# Mutating a minibinder against a clostridial YlxR family protein

The target, a YlxR family protein from Clostridia: MPRIKKIPKRICVGCKETKNKKEMIRIVRTPDGEVKIDITGKMSGRGAYICRSKECLQTALAGKYLERALQVELPQDLAVDLEKMILGESS

The starting design, an 83-residue minibinder: LSKRERKLNRLVSYLRVMVRLAENDMKKGSSRRKLETDYKFVRFRYNELKRFVKKYGSSPEAEYQLREGKRVLKRLKRAIKAQ

Predicted structure:
Amino acid sequence: MPRIKKIPKRICVGCKETKNKKEMIRIVRTPDGEVKIDITGKMSGRGAYICRSKECLQTALAGKYLERALQVELPQDLAVDLEKMILGESS
Amino acid sequence: LSKRERKLNRLVSYLRVMVRLAENDMKKGSSRRKLETDYKFVRFRYNELKRFVKKYGSSPEAEYQLREGKRVLKRLKRAIKAQ
């Protein structure tokens, strides 16, 4: 029997730290060139990851980190959708 | 939509998100350090949108968001000073 599987790790494009990918939000560029938030983790395409935190979102949006990681122009709604996921409904 | 219009809409969205994140921190009574970070990011996106609008033209949505950005920058300065 193989040893315990390694937990997959990815680099957050915001804070640049390596973390378990299950703790992060995956943004994917699909083969069709669309940019989507991958809630299931099963979408096809190249992924970029950010921590589920305001600070990492702020940093990723301030830089070109997501655009560089995905090599595509970001849709206008992506920033709003990410903010909603991290903050939930405004209180 | 043209490439210019898509960029305008994207820049408006970025500033809107930075403003909402800063407002959330102010509502929660976040630390001075967090508020200073919020100020930096709102200012960056405010100036970026303002430059783009000056060069390429505005929209009602961009004007609204610039007013909100300016208001939030003033509120952040006051909140940071009060700490």

The site is a mostly helical surface of the target, where nonpolar L61, A62, A79, V80 and L87 lie among polar and charged residues such as K54, Q58, E67 and E83. Loop residues E73, L74 and Q76 complete it. The binder meets this surface with its first two helices.

All structures and outcomes here come from a structural model, so they are plausible predictions that no experiment has verified. Each mutant is built from, and compared with, the working design, meaning the best one so far.

## R10E

What happens when R10, on the binder's first helix, becomes glutamate? The mutant underperforms badly in silico. R10 forms a salt bridge with target E67 and rests against target L74, whereas the mutant finds no reliable pose. A negative charge near target E67 and E73 probably turns attraction into repulsion. R10 stays.

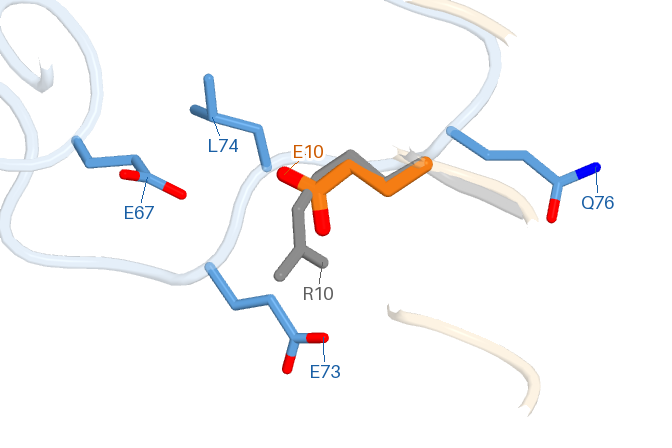
R10E laid onto the earlier design's pose near target E67, E73, L74 and Q76, with the old side chain gray, the new one orange and target residues blue. In every panel, a dashed line is a polar contact in that particular model; the text counts only contacts that most of the models share.

## Y14F

Does the first helix need the hydroxyl of Y14? Removing it with Y14F is predicted to weaken binding greatly. The tyrosine lies against target L61 and A79, and with phenylalanine the model cannot place the binder confidently. Those nonpolar contacts do not explain the loss, though the hydroxyl may serve a polar partner such as nearby target E67. Y14 is retained.

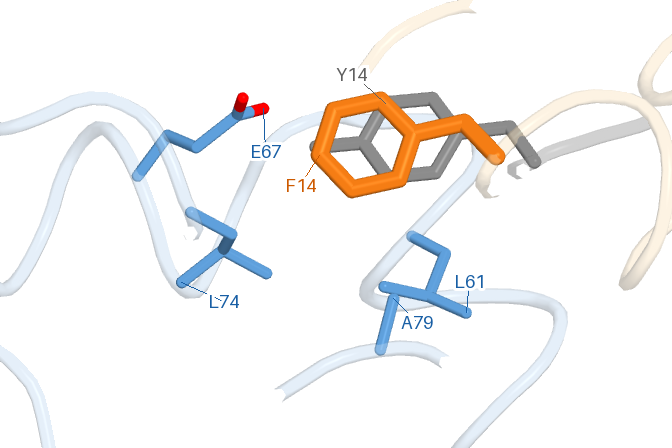
Y14F beside target L61, E67, L74 and A79.

## M18F

How does a rigid ring compare with flexible methionine, one turn further along? M18F performs about the same in silico. Both side chains touch target Q58, L61 and A62. Elsewhere, binder Y14 gains a hydrogen bond to target E67, while binder V17 loses target L61 and binder N24 loses target L87. Either nonpolar residue seems to suit this spot, and the working design keeps M18.

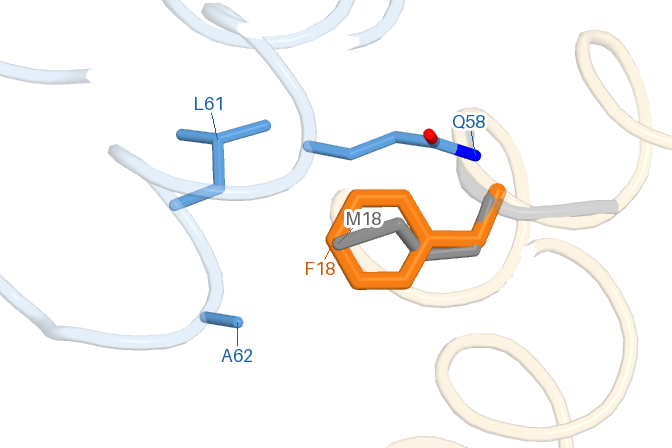
M18F beside target Q58, L61 and A62.

## F41R

Can arginine stand in for F41 on the second helix? The calculation strongly disfavors F41R. The phenyl ring covers target Q58, T59 and A62, and its replacement leaves no dependable pose. A flexible, charged chain is probably a poor cover for this uncharged patch, even with target E55 nearby. F41 remains.

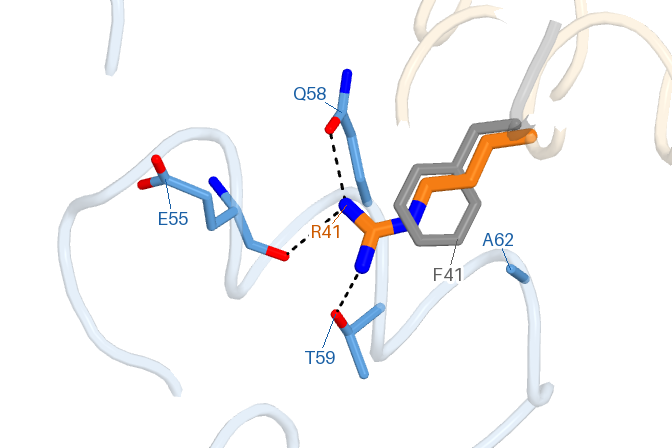
F41R with target E55, Q58, T59 and A62.

## F41H

What about histidine, which keeps a ring at that position? F41H also underperforms by a wide margin in silico. The placement of the binder again becomes uncertain, so there are no new contacts to read. The patch at target Q58, T59 and A62 may need a larger, less polar ring than imidazole. The mutation is dropped.

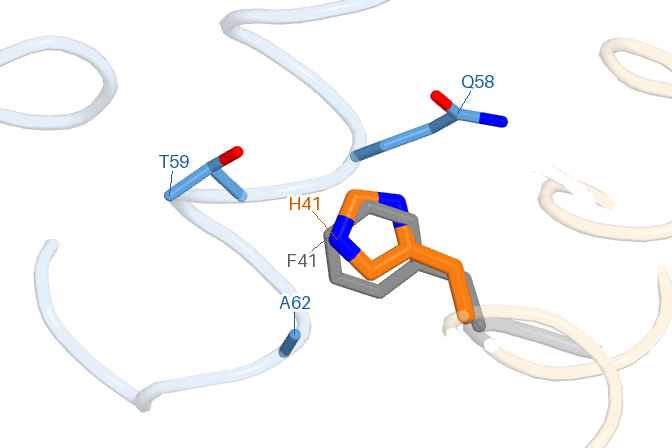
F41H with target Q58, T59 and A62.

## N24W

What does tryptophan do in place of N24, late in the first helix? N24W is predicted to strengthen binding. Asparagine touches only target L87, while tryptophan also reaches target K54. Its broad ring plausibly shelters both the leucine and the hydrocarbon stem of the lysine. This mutant becomes the working design.

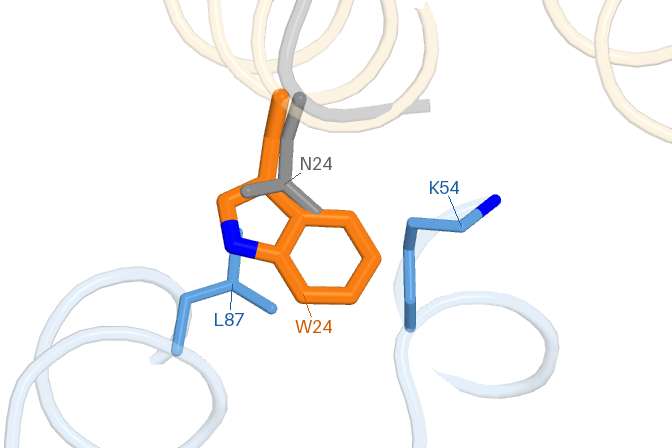
N24W next to target K54 and L87.

## R10Y and L21F

How do R10Y and L21F, both on the first helix, fare together? The pair is heavily disfavored by the calculation. In the working design, R10 makes a salt bridge with target E73 and touches target L74. Y10 keeps the leucine contact and hydrogen-bonds to target E67, but carries no charge. F21 adds target L57 to the leucine's contacts with target K54, Q58 and L87.

The neighbors shift too: binder K7 takes over from R6 as a partner of target E73, and binder N9 loses its hydrogen bond to target Q76. This mutant alone cannot show which mutation is responsible, and the pair is set aside.

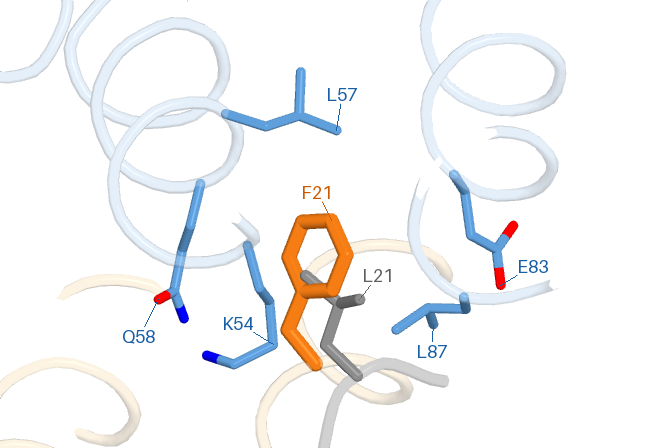
L21F in the double mutant, with target K54, L57, Q58, E83 and L87.

## L21F

What does L21F do by itself? It outperforms the working design in silico. The ring keeps contact with target K54, Q58 and L87 and extends to target L57 and E83, suggesting that it fills this recess better than leucine does. That appears to outweigh small losses elsewhere, including binder V17 against target L61 and binder M18 against target A62.

L21F is carried forward. The comparison also implicates R10Y in the previous result, consistent with a need for positive charge at binder position 10.

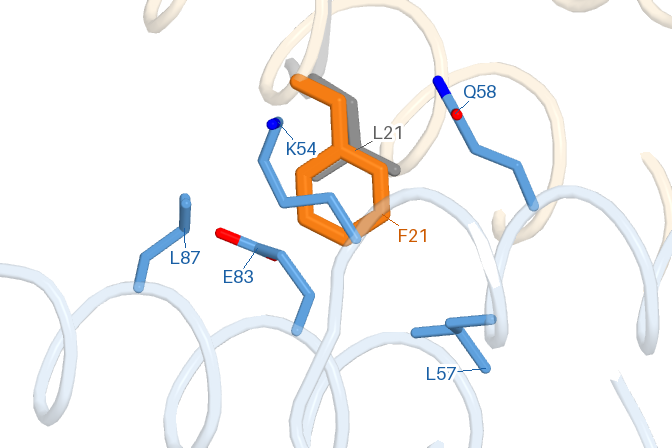
L21F alone, with target K54, L57, Q58, E83 and L87.

## W24Y and E61R

What follows from combining W24Y with E61R, on the binder's third helix? The calculation favors this mutant. Y24 touches target K54 and L87 as tryptophan does, but gives up target S90. Binder E61 has no lasting contact with the target, and R61 only grazes target Q76.

These contacts do not explain the gain. A positive charge might suit the target's nearby acidic residues, but neither mutation is tested alone, so neither can take the credit. Both enter the working design.

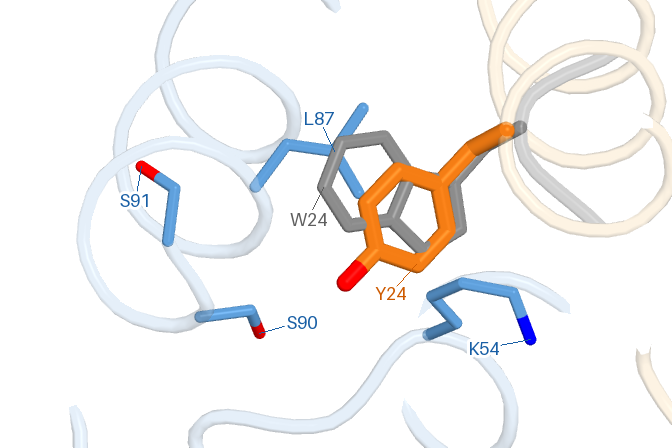
W24Y near target K54, L87, S90 and S91.

## F21Y

Is there room for a hydroxyl on binder F21? F21Y is predicted to weaken binding sharply. Phenylalanine nestles among target K54, L57, Q58, E83 and L87, while the tyrosine mutant has no trustworthy pose. Since this position takes both leucine and phenylalanine, the likely problem is a polar tip crowded against the target's leucines. F21 is kept.

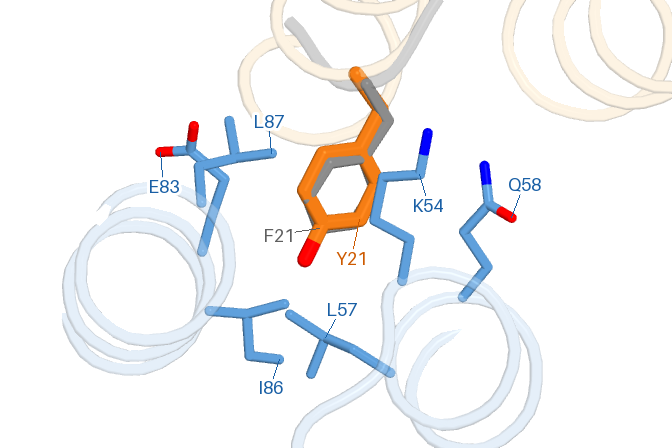
F21Y among target K54, L57, Q58, E83, I86 and L87.

## F41L

Is a nonpolar side chain enough at binder position 41? F41L underperforms severely in silico. Leucine still touches target Q58 but misses T59 and A62, and binder R10 no longer lies against target E73. Taken with the arginine and histidine results, this suggests that the patch wants the breadth of a six-membered aromatic ring. The working design is unchanged.

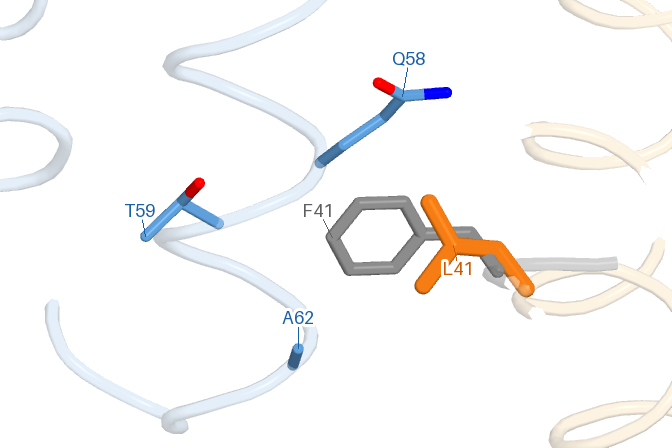
F41L facing target Q58, T59 and A62.

## V17Y

How does the middle of the first helix respond to V17Y? The calculation disfavors it by a large margin. Valine fits against target A79, V80 and E83, but with tyrosine no convincing complex emerges. The helices probably approach too closely here to admit a long ring. V17 stays.

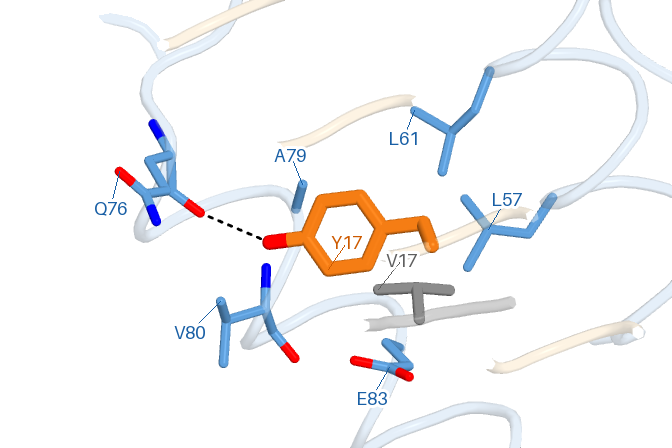
V17Y with target L57, L61, Q76, A79, V80 and E83.

## R20K

Does it matter whether binder position 20 holds arginine or lysine? R20K leaves predicted binding essentially unchanged. Both lie along target E83, and binder R10 picks up a contact with target Q76. Lysine preserves the positive charge and a long hydrocarbon stem, which may be all this position needs. R20 is retained.

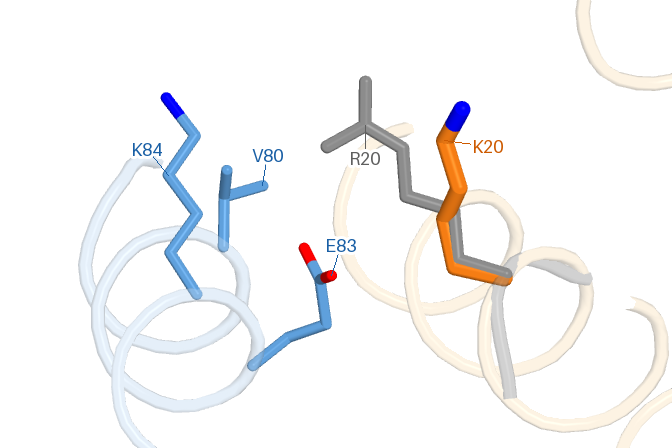
R20K near target V80, E83 and K84.

## D38L

What happens when D38, on the second helix, becomes leucine? Binding is predicted to weaken markedly. Aspartate hydrogen-bonds to target Q58, which leucine can only brush. The far end of the interface also rearranges: binder N9 loses target Q76, and K7 replaces R6 opposite target E73. The aspartate's polar contact may help hold the binder in register, and D38 remains.

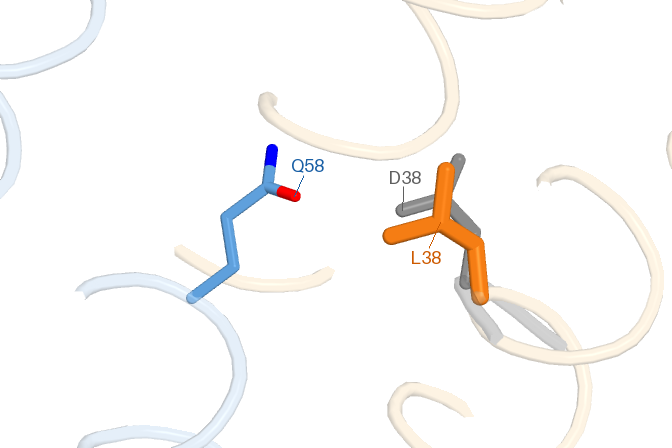
D38L beside target Q58, with the old binder laid onto the new pose.

## R45H

How does histidine fare in place of R45, further along the second helix? R45H outperforms the working design in silico. Arginine hydrogen-bonds to the backbone of target L61, whereas histidine rests against that residue. Binder F44 gains contact with target A62, and binder R16 loses target V80. A compact ring may let this end of the helix settle more snugly. R45H joins the working design.

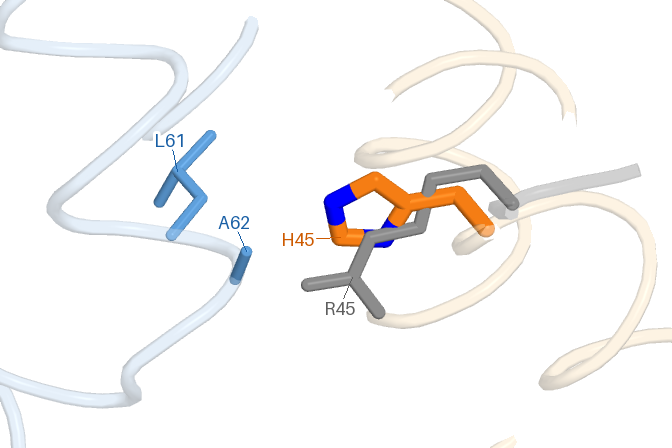
R45H beside target L61 and A62.

## F41Y and R61M

What is the effect of F41Y on the second helix together with R61M on the third? The calculation rates the pair about level with the working design. Y41 covers target Q58, T59 and A62 just as phenylalanine does, in keeping with a preference for a six-membered ring. Binder M61 loses the arginine's faint contact with target Q76. Both mutations look tolerable, although opposing effects could cancel, and neither is adopted.

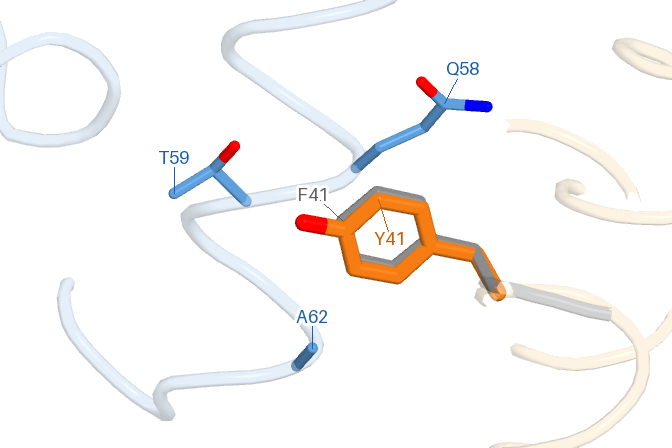
F41Y facing target Q58, T59 and A62.

## What this target wants from a binder

The best design carries L21F, N24Y, R45H and E61R, and far outperforms the starting design in silico, with a confidently modelled interface.

Its sequence: LSKRERKLNRLVSYLRVMVRFAEYDMKKGSSRRKLETDYKFVRFHYNELKRFVKKYGSSPRAEYQLREGKRVLKRLKRAIKAQ

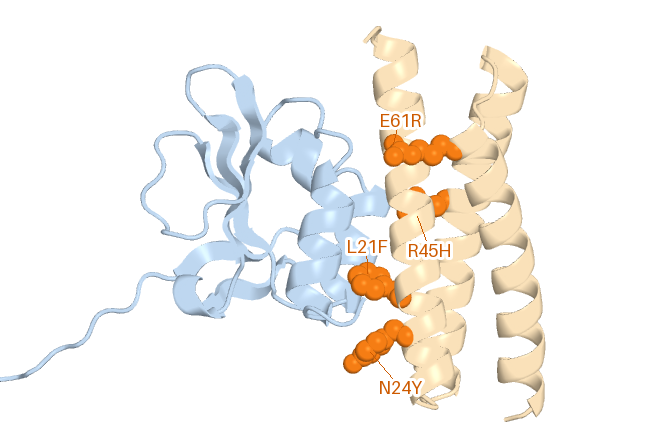
The whole final complex, with the target pale blue, the binder pale orange and side chains that differ from the start as orange spheres.

The predictions favor aromatic rings fitted to particular patches. Binder position 21 does best with phenylalanine, reaching target L57 and L87, and position 24 benefits from an aromatic residue over target L87. Position 41 wants phenylalanine, or possibly tyrosine, across target Q58, T59 and A62. Histidine at 45 suits target L61. Between the two ends of the first helix's contact face, the small V17 is best left in place, while position 18 accepts methionine or phenylalanine.

They also favor keeping the polar anchors. In the final model, binder R10 pairs with target E67 and E73, and Y14 hydrogen-bonds to target E67. Binder D38 hydrogen-bonds to target Q58 and forms a salt bridge with target K54. Either arginine or lysine serves at binder position 20, opposite target E83, and binder position 61 has no demonstrated role of its own.

The calculations argue against losing the positive charge at binder position 10, removing the hydroxyl at 14 or adding one at 21. They also disfavor a bulky ring at 17, leucine at 38, and arginine, histidine or leucine at 41.